# A nanobody against a bacterial integron gene cassette protein

The nanobody covered a helical surface of its target, a bacterial integron gene cassette protein, where acidic side chains lay among small nonpolar residues, polar groups and a tyrosine. All structures and binding effects described here were computed, and none was measured.

Target sequence: MKVKDRYWQAENSIRFANPEKATRPLLCEPKVSEDGVRIRLWLRNLAEGTGAGGAIVLLSRHEAAVLANAIDTRSNWIGEKTSDMPRIGVSVTETSTIIRFMECEGAGHIALPLADGERLASWLYDMADGCWRAHCGYVPEAAK

Starting nanobody: EVQLVESGGGLVQAGGSLRLSCVASGIDLSRSGTAWYRQPPGNERDWVATIRGYITLYADSVKGRFTVSRDNAKNTLYLQMNSLEPEDTATYYCWDRKRRIWGQGTLVTVSS

Co-folded model of the target and the binder:
């Protein structure tokens, strides 16, 4: 992977603190692959001491749109578990957008304030639509 | 003056079909995410279907029976409703995410 791809991925990422558990923040970023761009959601686990802990899901751009729609419509949505990927769920309460990573090591959840849920939905739609920022004029070929 | 106007509602027997229309003015539906919602009598408004670009999404209760589509030349959103059930009785609204506006609604009544 090119170093410029890493900078571009960081430029297009969004992060959320976890009000209920400071060691479990959410990091969201586009990931360059041979098949195009995937959308990585990482519920980190900073308590493990390596910084590499937690639960990760890689979404297609279509799945990112499905997740964004569930947030916008306040729908309960539960994705399918694959052999190597956690089941992810979304629900919206009167006060929170809850993202759950289930049936995996590093399982947990984040309860975002509704305003942050809206920011996440907007970002997910941008990723699904391919509306990324350039980094110093650079956009990976996989993202074009 | 952004406006959404629904039409096509009416009385239909169970098993029947209706096609709802939502005509937009002041916005370009081809560049927006739009959705159908419904409000059953005495209940809250529920999401039905979303169209954004080439992506269509449906509530589980309507999958396989309802189809959302868009005619860009007429700037019109459609909801084709087949195999209607009494539980589909509701006022149907179109909604535009970008401008956060609703139409006035069109009533669909499904009799048994």
């Amino acid at each position: 992977m090119k170093v410029k791809d890493r900078y571009w991925q960081a430029e297009n990422s969004i992060r959320f603190a976890n009000p209920e558990k400071a060691t479990r923040p959410l990091l969201c970023e586009p990931k360059v692959s041979e098949d195009g761009v995937r959308i990585r959601l990482w519920l980190r686990n900073l308590a493990e001491g390596t910084g590499a802990g937690g639960a990760i899901v890689l979404l297609s751009r279509h799945e990112a749109a499905v997740l964004a729609n569930a947030i916008d419509t306040r729908s309960n949505w539960i994705g399918e578990k694959t052999s190597d990927m956690p089941r992810i769920g979304v629900s919206v309460t009167e006060t929170s957008t809850i993202i759950r990573f289930m049936e995996c090591e590093g399982a947990g959840h984040i309860a975002l304030p509704l305003a942050d849920g809206e920011r996440l939905a907007s970002w997910l739609y941008d990723m699904a639509d391919g509306c990324w920022r350039a980094h110093c004029g650079y956009v990976p070929e996989a993202a074009k | 003056e952004v406006q959404l106007v629904e039409s096509g509602g009416g009385l239909v027997q169970a098993g029947g079909s209706l096609r709802l229309s939502c005509v937009a003015s002041g916005i370009d539906l081809s560049r927006s995410g739009t959705a159908w919602y419904r409000q059953p009598p005495g209940n809250e408004r529920d999401w039905v279907a979303t169209i954004r670009g080439y992506i269509t999404l449906y509530a589980d209760s309507v999958k396989g029976r309802f189809t959302v589509s868009r005619d860009n030349a007429k700037n019109t959103l459609y909801l084709q409703m087949n195999s209607l059930e009494p539980e589909d009785t509701a006022t149907y609204y179109c909604w535009d995410r970008k401008r956060r506006i609703w139409g006035q609604g069109t009533l669909v009544t499904v009799s048994s």

Residues are numbered sequentially along each chain, without an antibody numbering scheme. At the start, the binder's framework Trp47 rested against target Asn69 and Thr73, and its Thr50 hydrogen-bonded to Asn69. The other contacts came from the binding loops CDR2 and CDR3. Each step was built on the best design so far and compared with it.

## CDR2 beside target Tyr125

Step 1 swapped binder Arg52 to Tyr. The arginine had lain against target Tyr125 and formed a salt bridge with Asp129. The swap was predicted to be strongly beneficial and was kept. Tyr52 touched both residues and added a hydrogen bond to target Asp126. A rigid ring with a hydroxyl probably suited this partly aromatic, partly acidic patch better than a flexible charged chain.

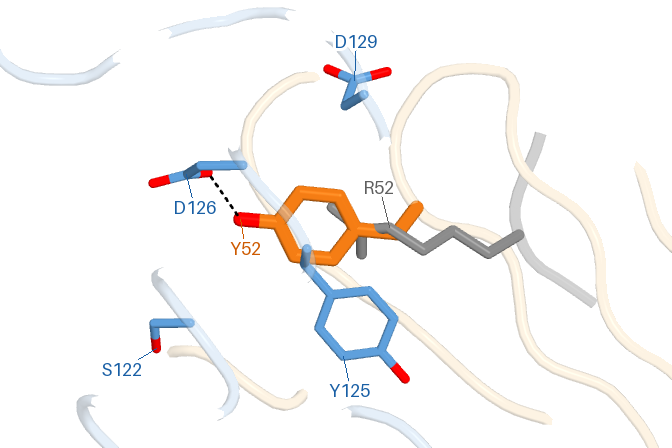
Arg52 to Tyr near target Tyr125, Asp126 and Asp129, with the old side chain gray, the new one orange and target residues blue. Each close-up shows one of several predicted models, with close polar atoms joined by dashes; the discussion ignores those that don't recur across predictions.

Step 2 changed the binder's new Tyr52 to Glu, replacing the ring that met target Tyr125, Asp126 and Asp129. Predicted affinity fell steeply. No reliable binding geometry emerged, plausibly because the two target aspartates repelled a carboxylate.

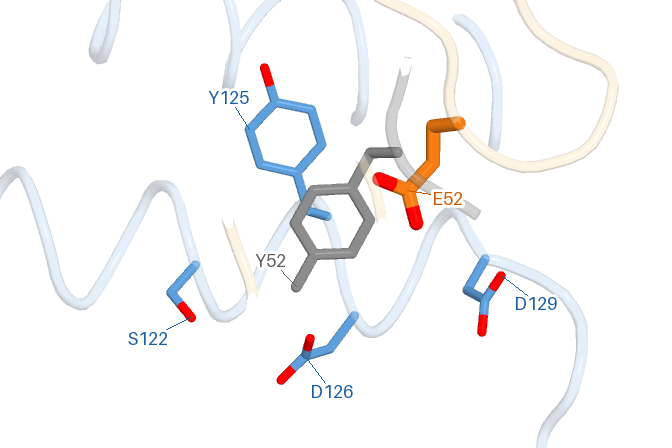
Tyr52 to Glu, with target Tyr125, Asp126 and Asp129.

## CDR3 and the edges of CDR2

In step 3, binder Arg97 went to Asn. In the best design so far, this CDR3 arginine touched target Asp72, Ala121, Ser122 and Tyr125, formed a salt bridge with Asp72, and hydrogen-bonded to Ser122 and the Glu118 backbone. The swap was predicted to be very damaging. Asn97 reached only Tyr125, although binder Ile55 gained contact with target His62. Asparagine seemed to lack the length and charge to tie these residues together.

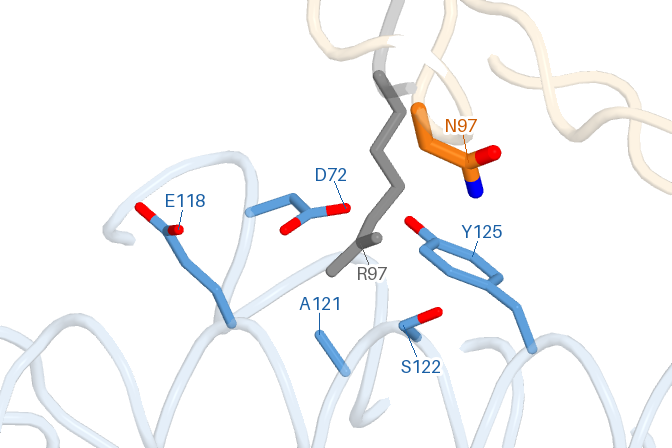
Arg97 to Asn, with target Asp72, Glu118, Ser122 and Tyr125.

Step 4 paired binder Tyr54 to Asn with Arg97 to Met. Tyr54 had hydrogen-bonded to target Arg61, touched Asp129 and bonded to it through the backbone, while Arg97 held its network around Asp72. Together the swaps were predicted to be strongly deleterious. The binder could not be placed with confidence. Methionine cannot form a salt bridge, but neither swap was tested alone.

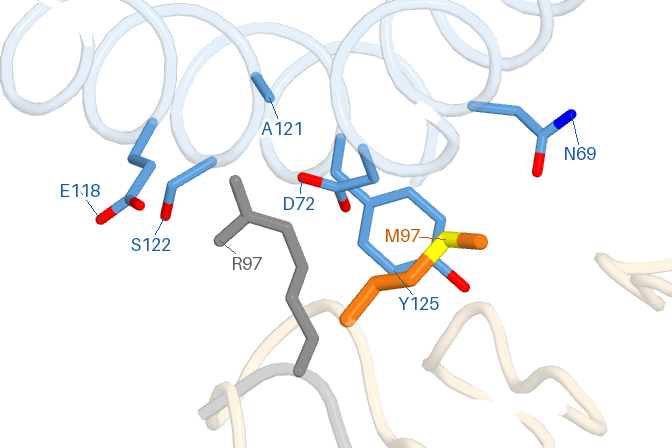
Arg97 to Met, with target Asp72, Glu118, Ser122 and Tyr125.

Step 5 took binder Leu57 to Trp, where the leucine had nestled against target Ala65, Val66 and Asn69. Predicted affinity dropped sharply. The binding mode became uncertain, suggesting that the indole was too bulky for this spot.

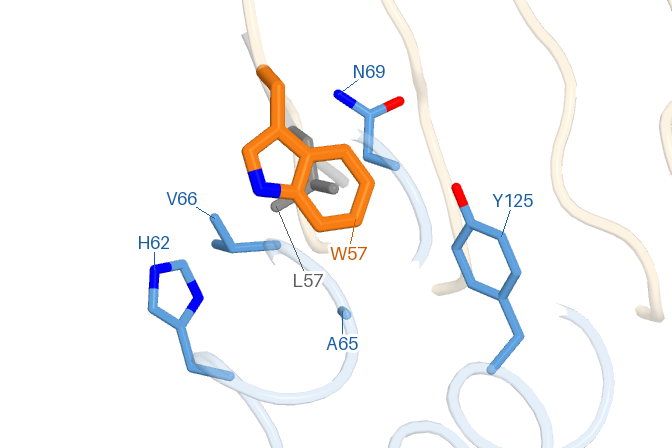
Leu57 to Trp, with target Ala65, Val66 and Asn69.

Step 6 combined binder Ile55 to Val with Thr56 to Ile. Ile55 had touched target Ala65 and Ala128, whereas Thr56 had no consistent partner. The pair was predicted to be advantageous and was carried forward. Val55 lay against Ala128 and Asp129, and Ile56 still made no lasting contact. The smaller valine may have fitted more easily, or isoleucine may have steadied the loop; their effects could not be separated.

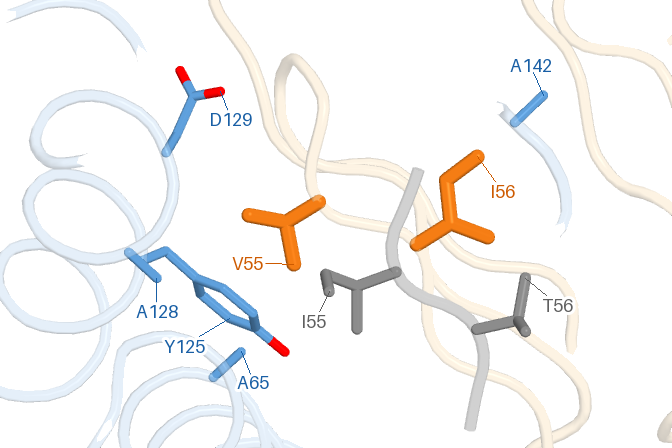
Ile55 to Val and Thr56 to Ile, with target Ala65, Ala128 and Asp129.

Step 7 swapped binder Arg97 to His, at the link between target Asp72 and Ser122. This was predicted to be highly deleterious. No dependable complex was obtained, perhaps because histidine is shorter and mostly uncharged at neutral pH.

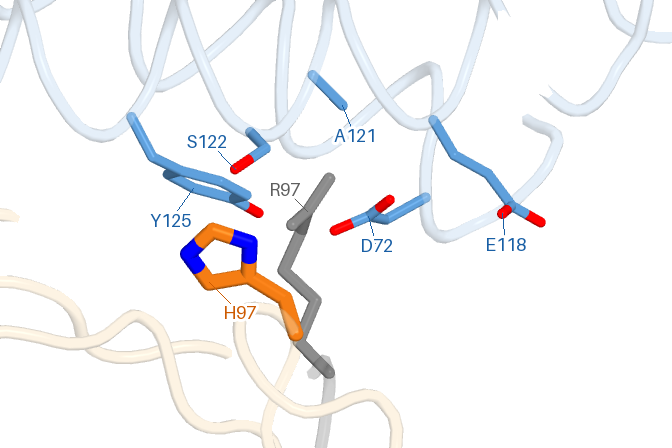
Arg97 to His, with target Asp72, Glu118, Ser122 and Tyr125.

## The CDR2 turn and CDR1

Step 8 changed binder Gly53 to Asn. The glycine had only grazed target Asp129. Predicted affinity fell a long way. Asn53 nevertheless touched Asp129 and hydrogen-bonded to it, while binder Trp95 lost contact with target Asp72. These contacts did not readily explain the fall, though the turn may have needed glycine's backbone freedom.

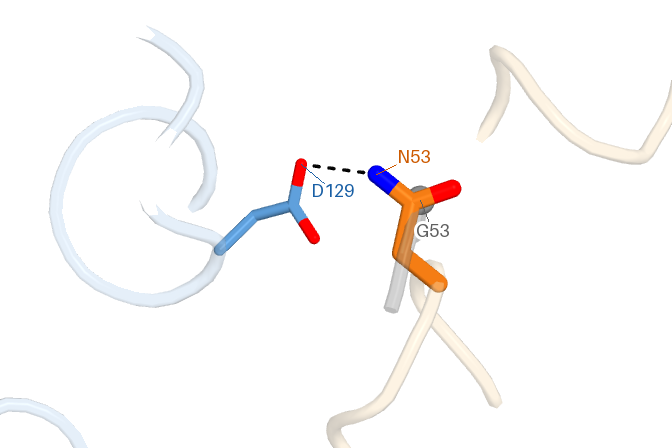
Gly53 to Asn, with target Asp129.

In step 9, binder Tyr54 went to Thr. By then the tyrosine's only steady contact was a backbone hydrogen bond to target Asp129. Predicted affinity rose, and this became the best design so far. Thr54 kept that bond and added another to Asp129, probably because its short side chain held a hydroxyl near the carboxylate. Binder Trp95 again lost target Asp72, so that contact appeared dispensable.

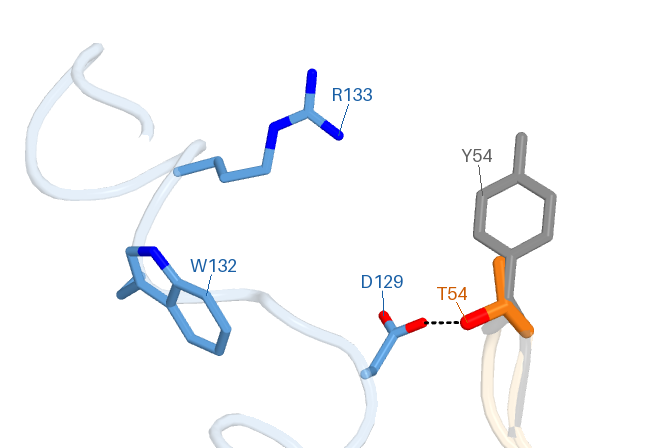
Tyr54 to Thr, with target Asp129, Trp132 and Arg133.

Step 10 took binder Gly33 to Arg, at a CDR1 position with no regular target contact. The swap was predicted to be severely damaging. Arg33 found no stable partner either, while binder Tyr52 lost contact with target Asp126 and Thr54 lost its bonds to Asp129. The added bulk seemed to have displaced CDR2 from its partners.

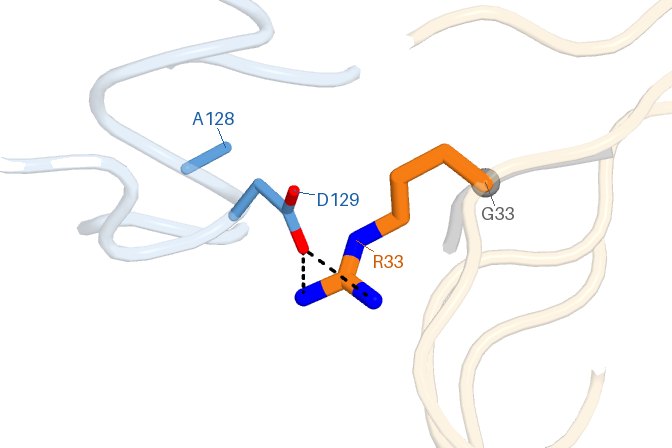
Gly33 to Arg, with the old binder laid onto the new pose and target Ala128 and Asp129 drawn.

## Around target Val66, Asp72 and Glu118

Step 11 joined binder Leu57 to Gly with Arg97 to Ile. The leucine had covered target Ala65, Val66 and Asn69, and the arginine had linked Asp72 with Glu118 and Ser122. A large fall in predicted affinity followed. The model settled on no trustworthy arrangement. Lost nonpolar contact and lost charge could each have contributed.

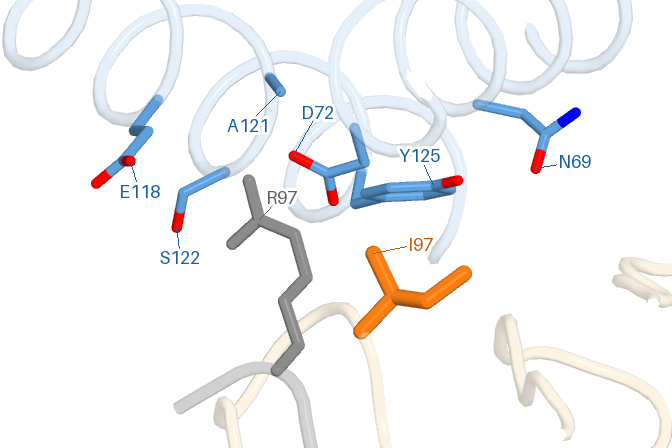
Arg97 to Ile, with target Asp72, Glu118, Ser122 and Tyr125.

Step 12 made two CDR3 swaps, Arg97 to Asn and Arg100 to Lys. The binder's arginines had formed salt bridges with target Asp72 and Glu118, respectively. The combination was predicted to be strongly deleterious. Asn97 kept just a hydrogen bond to Asp72, Lys100 touched Glu118 without a salt bridge, and binder Tyr52 lost contact with target Asp126. Given step 3, Asn97 was the likelier cause.

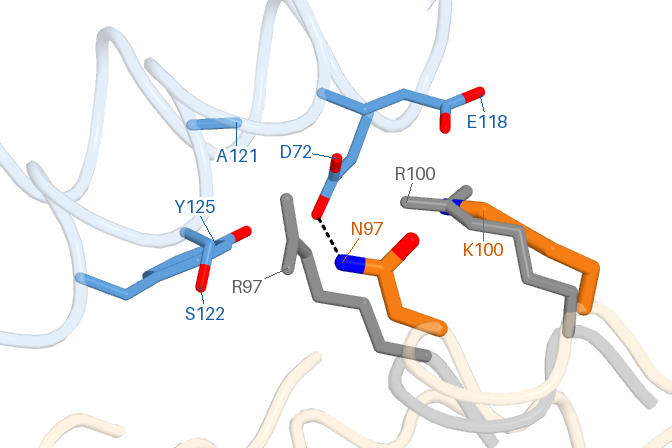
Arg97 to Asn and Arg100 to Lys, with target Asp72, Glu118 and Ser122.

Step 13 tried binder Arg97 to His with Thr54 now present, again replacing the partner of target Asp72, Glu118 and Ser122. Predicted affinity fell heavily. His97 touched Asp72, Ala121, Ser122 and Tyr125 and hydrogen-bonded to Asp72 and Ser122, but lacked the salt bridge and the Glu118 backbone bond. Binder Val55 shifted from target Asp129 toward Ala65, and Tyr52 lost contact with Asp126. Touching much the same surface apparently could not replace arginine's charge and reach.

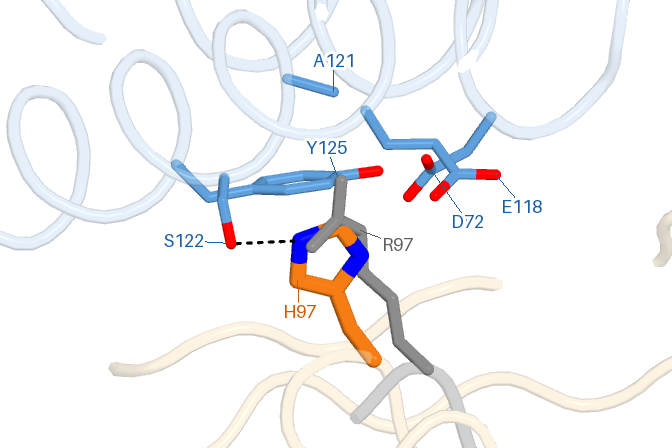
Arg97 to His, with target Asp72, Ala121, Ser122 and Tyr125.

Step 14 swapped binder Arg100 to Lys alone. The arginine had leaned on target Glu118 and formed a salt bridge with it. The change was predicted to be roughly neutral and was not adopted. Lys100 preserved the salt bridge, suggesting that either positive side chain served here and that Asn97 had driven the result of step 12.

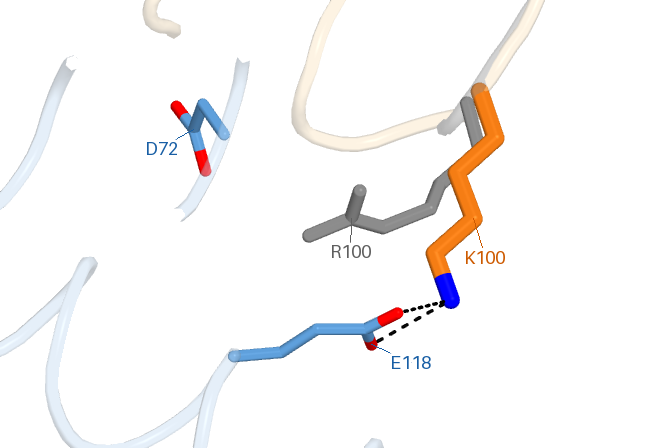
Arg100 to Lys, with target Asp72 and Glu118.

Step 15 combined binder Gly33 to Arg with Arg100 to Lys. The glycine had no steady partner, and Arg100 paired with target Glu118. This design was predicted to bind far more weakly. Lys100 kept its salt bridge, and Arg33 now touched target Tyr125 and formed a salt bridge with Asp72. However, binder Arg97 lost Tyr125 and Tyr52 lost contact with Asp126. Since Lys100 alone was tolerated, Arg33 probably disturbed better contacts than it supplied.

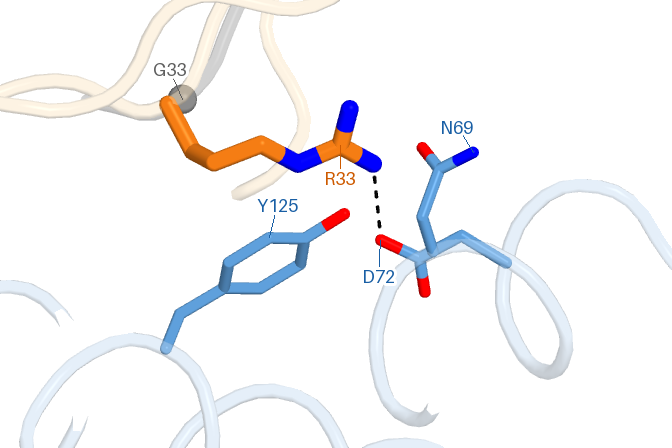
Gly33 to Arg, with target Asn69, Asp72 and Tyr125.

Step 16 revisited binder Leu57 to Trp, over target Ala65, Val66 and Asn69, in the updated CDR2. It was predicted to be very damaging. As before, the binder's position was unresolved, consistent with too little room for tryptophan.

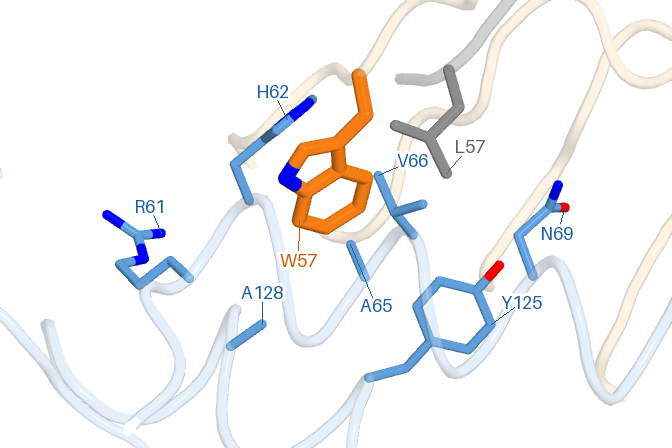
Leu57 to Trp, with target His62, Ala65, Val66 and Asn69.

Step 17 applied binder Arg97 to Asn alone to the best design so far, where the arginine spanned target Asp72, Glu118, Ala121, Ser122 and Tyr125. Predicted affinity dropped markedly. Asn97 made only a hydrogen bond to Asp72, and binder Val55 lost target Asp129. A short neutral amide again seemed unable to span the site.

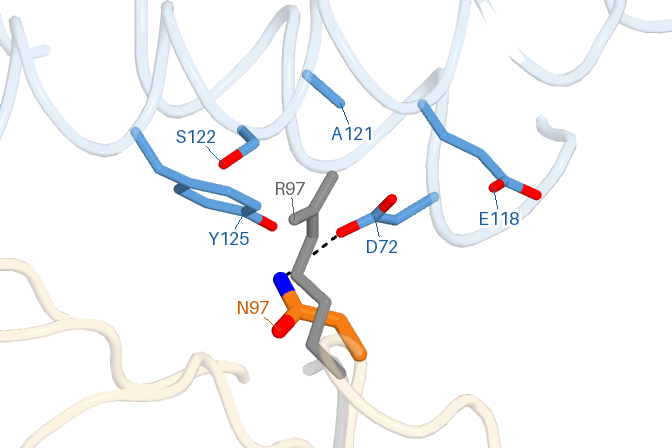
Arg97 to Asn, with target Asp72, Glu118, Ser122 and Tyr125.

## The assembled interface

The overall best design came from step 9 and carried Arg52 to Tyr, Tyr54 to Thr, Ile55 to Val and Thr56 to Ile, all in CDR2. It was predicted to bind far better than the starting nanobody, with a confidently modelled interface.

Final nanobody: EVQLVESGGGLVQAGGSLRLSCVASGIDLSRSGTAWYRQPPGNERDWVATIYGTVILYADSVKGRFTVSRDNAKNTLYLQMNSLEPEDTATYYCWDRKRRIWGQGTLVTVSS

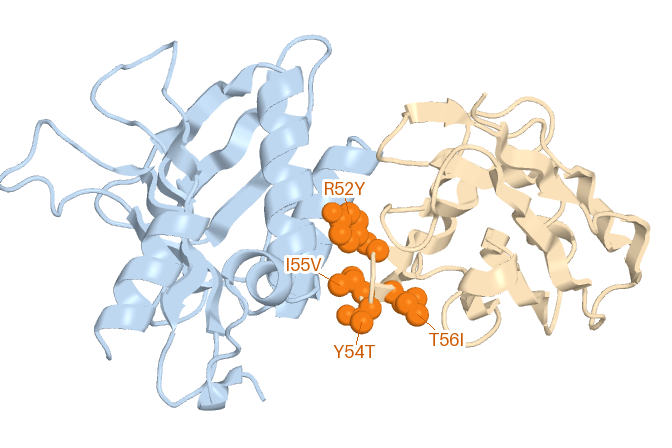
The whole final complex, with the target pale blue, the binder pale orange and side chains that differ from the start as orange spheres.

## What this target wants from a binder

The predictions favored positive charge facing target Asp72 and Glu118. Binder position 97 needed arginine among the residues tried, while position 100 accepted arginine or lysine. Near target Tyr125, Asp126 and Asp129, they favored neutral hydrogen-bond donors: an aromatic tyrosine at binder position 52 and a compact threonine at 54.

Modest aliphatic side chains suited the rest, with binder Leu57 over target Ala65 and Val66, and Val55, introduced alongside Ile56, beside target Ala128. Binder Trp47 and Thr50 held target Asn69 in both the starting and final designs but were never varied.

The predictions argued against an acid at binder position 52, tryptophan at 57, and shorter or uncharged residues at 97. They also favored leaving Gly33 and Gly53 alone, since larger side chains there lowered predicted affinity even when they made new bonds.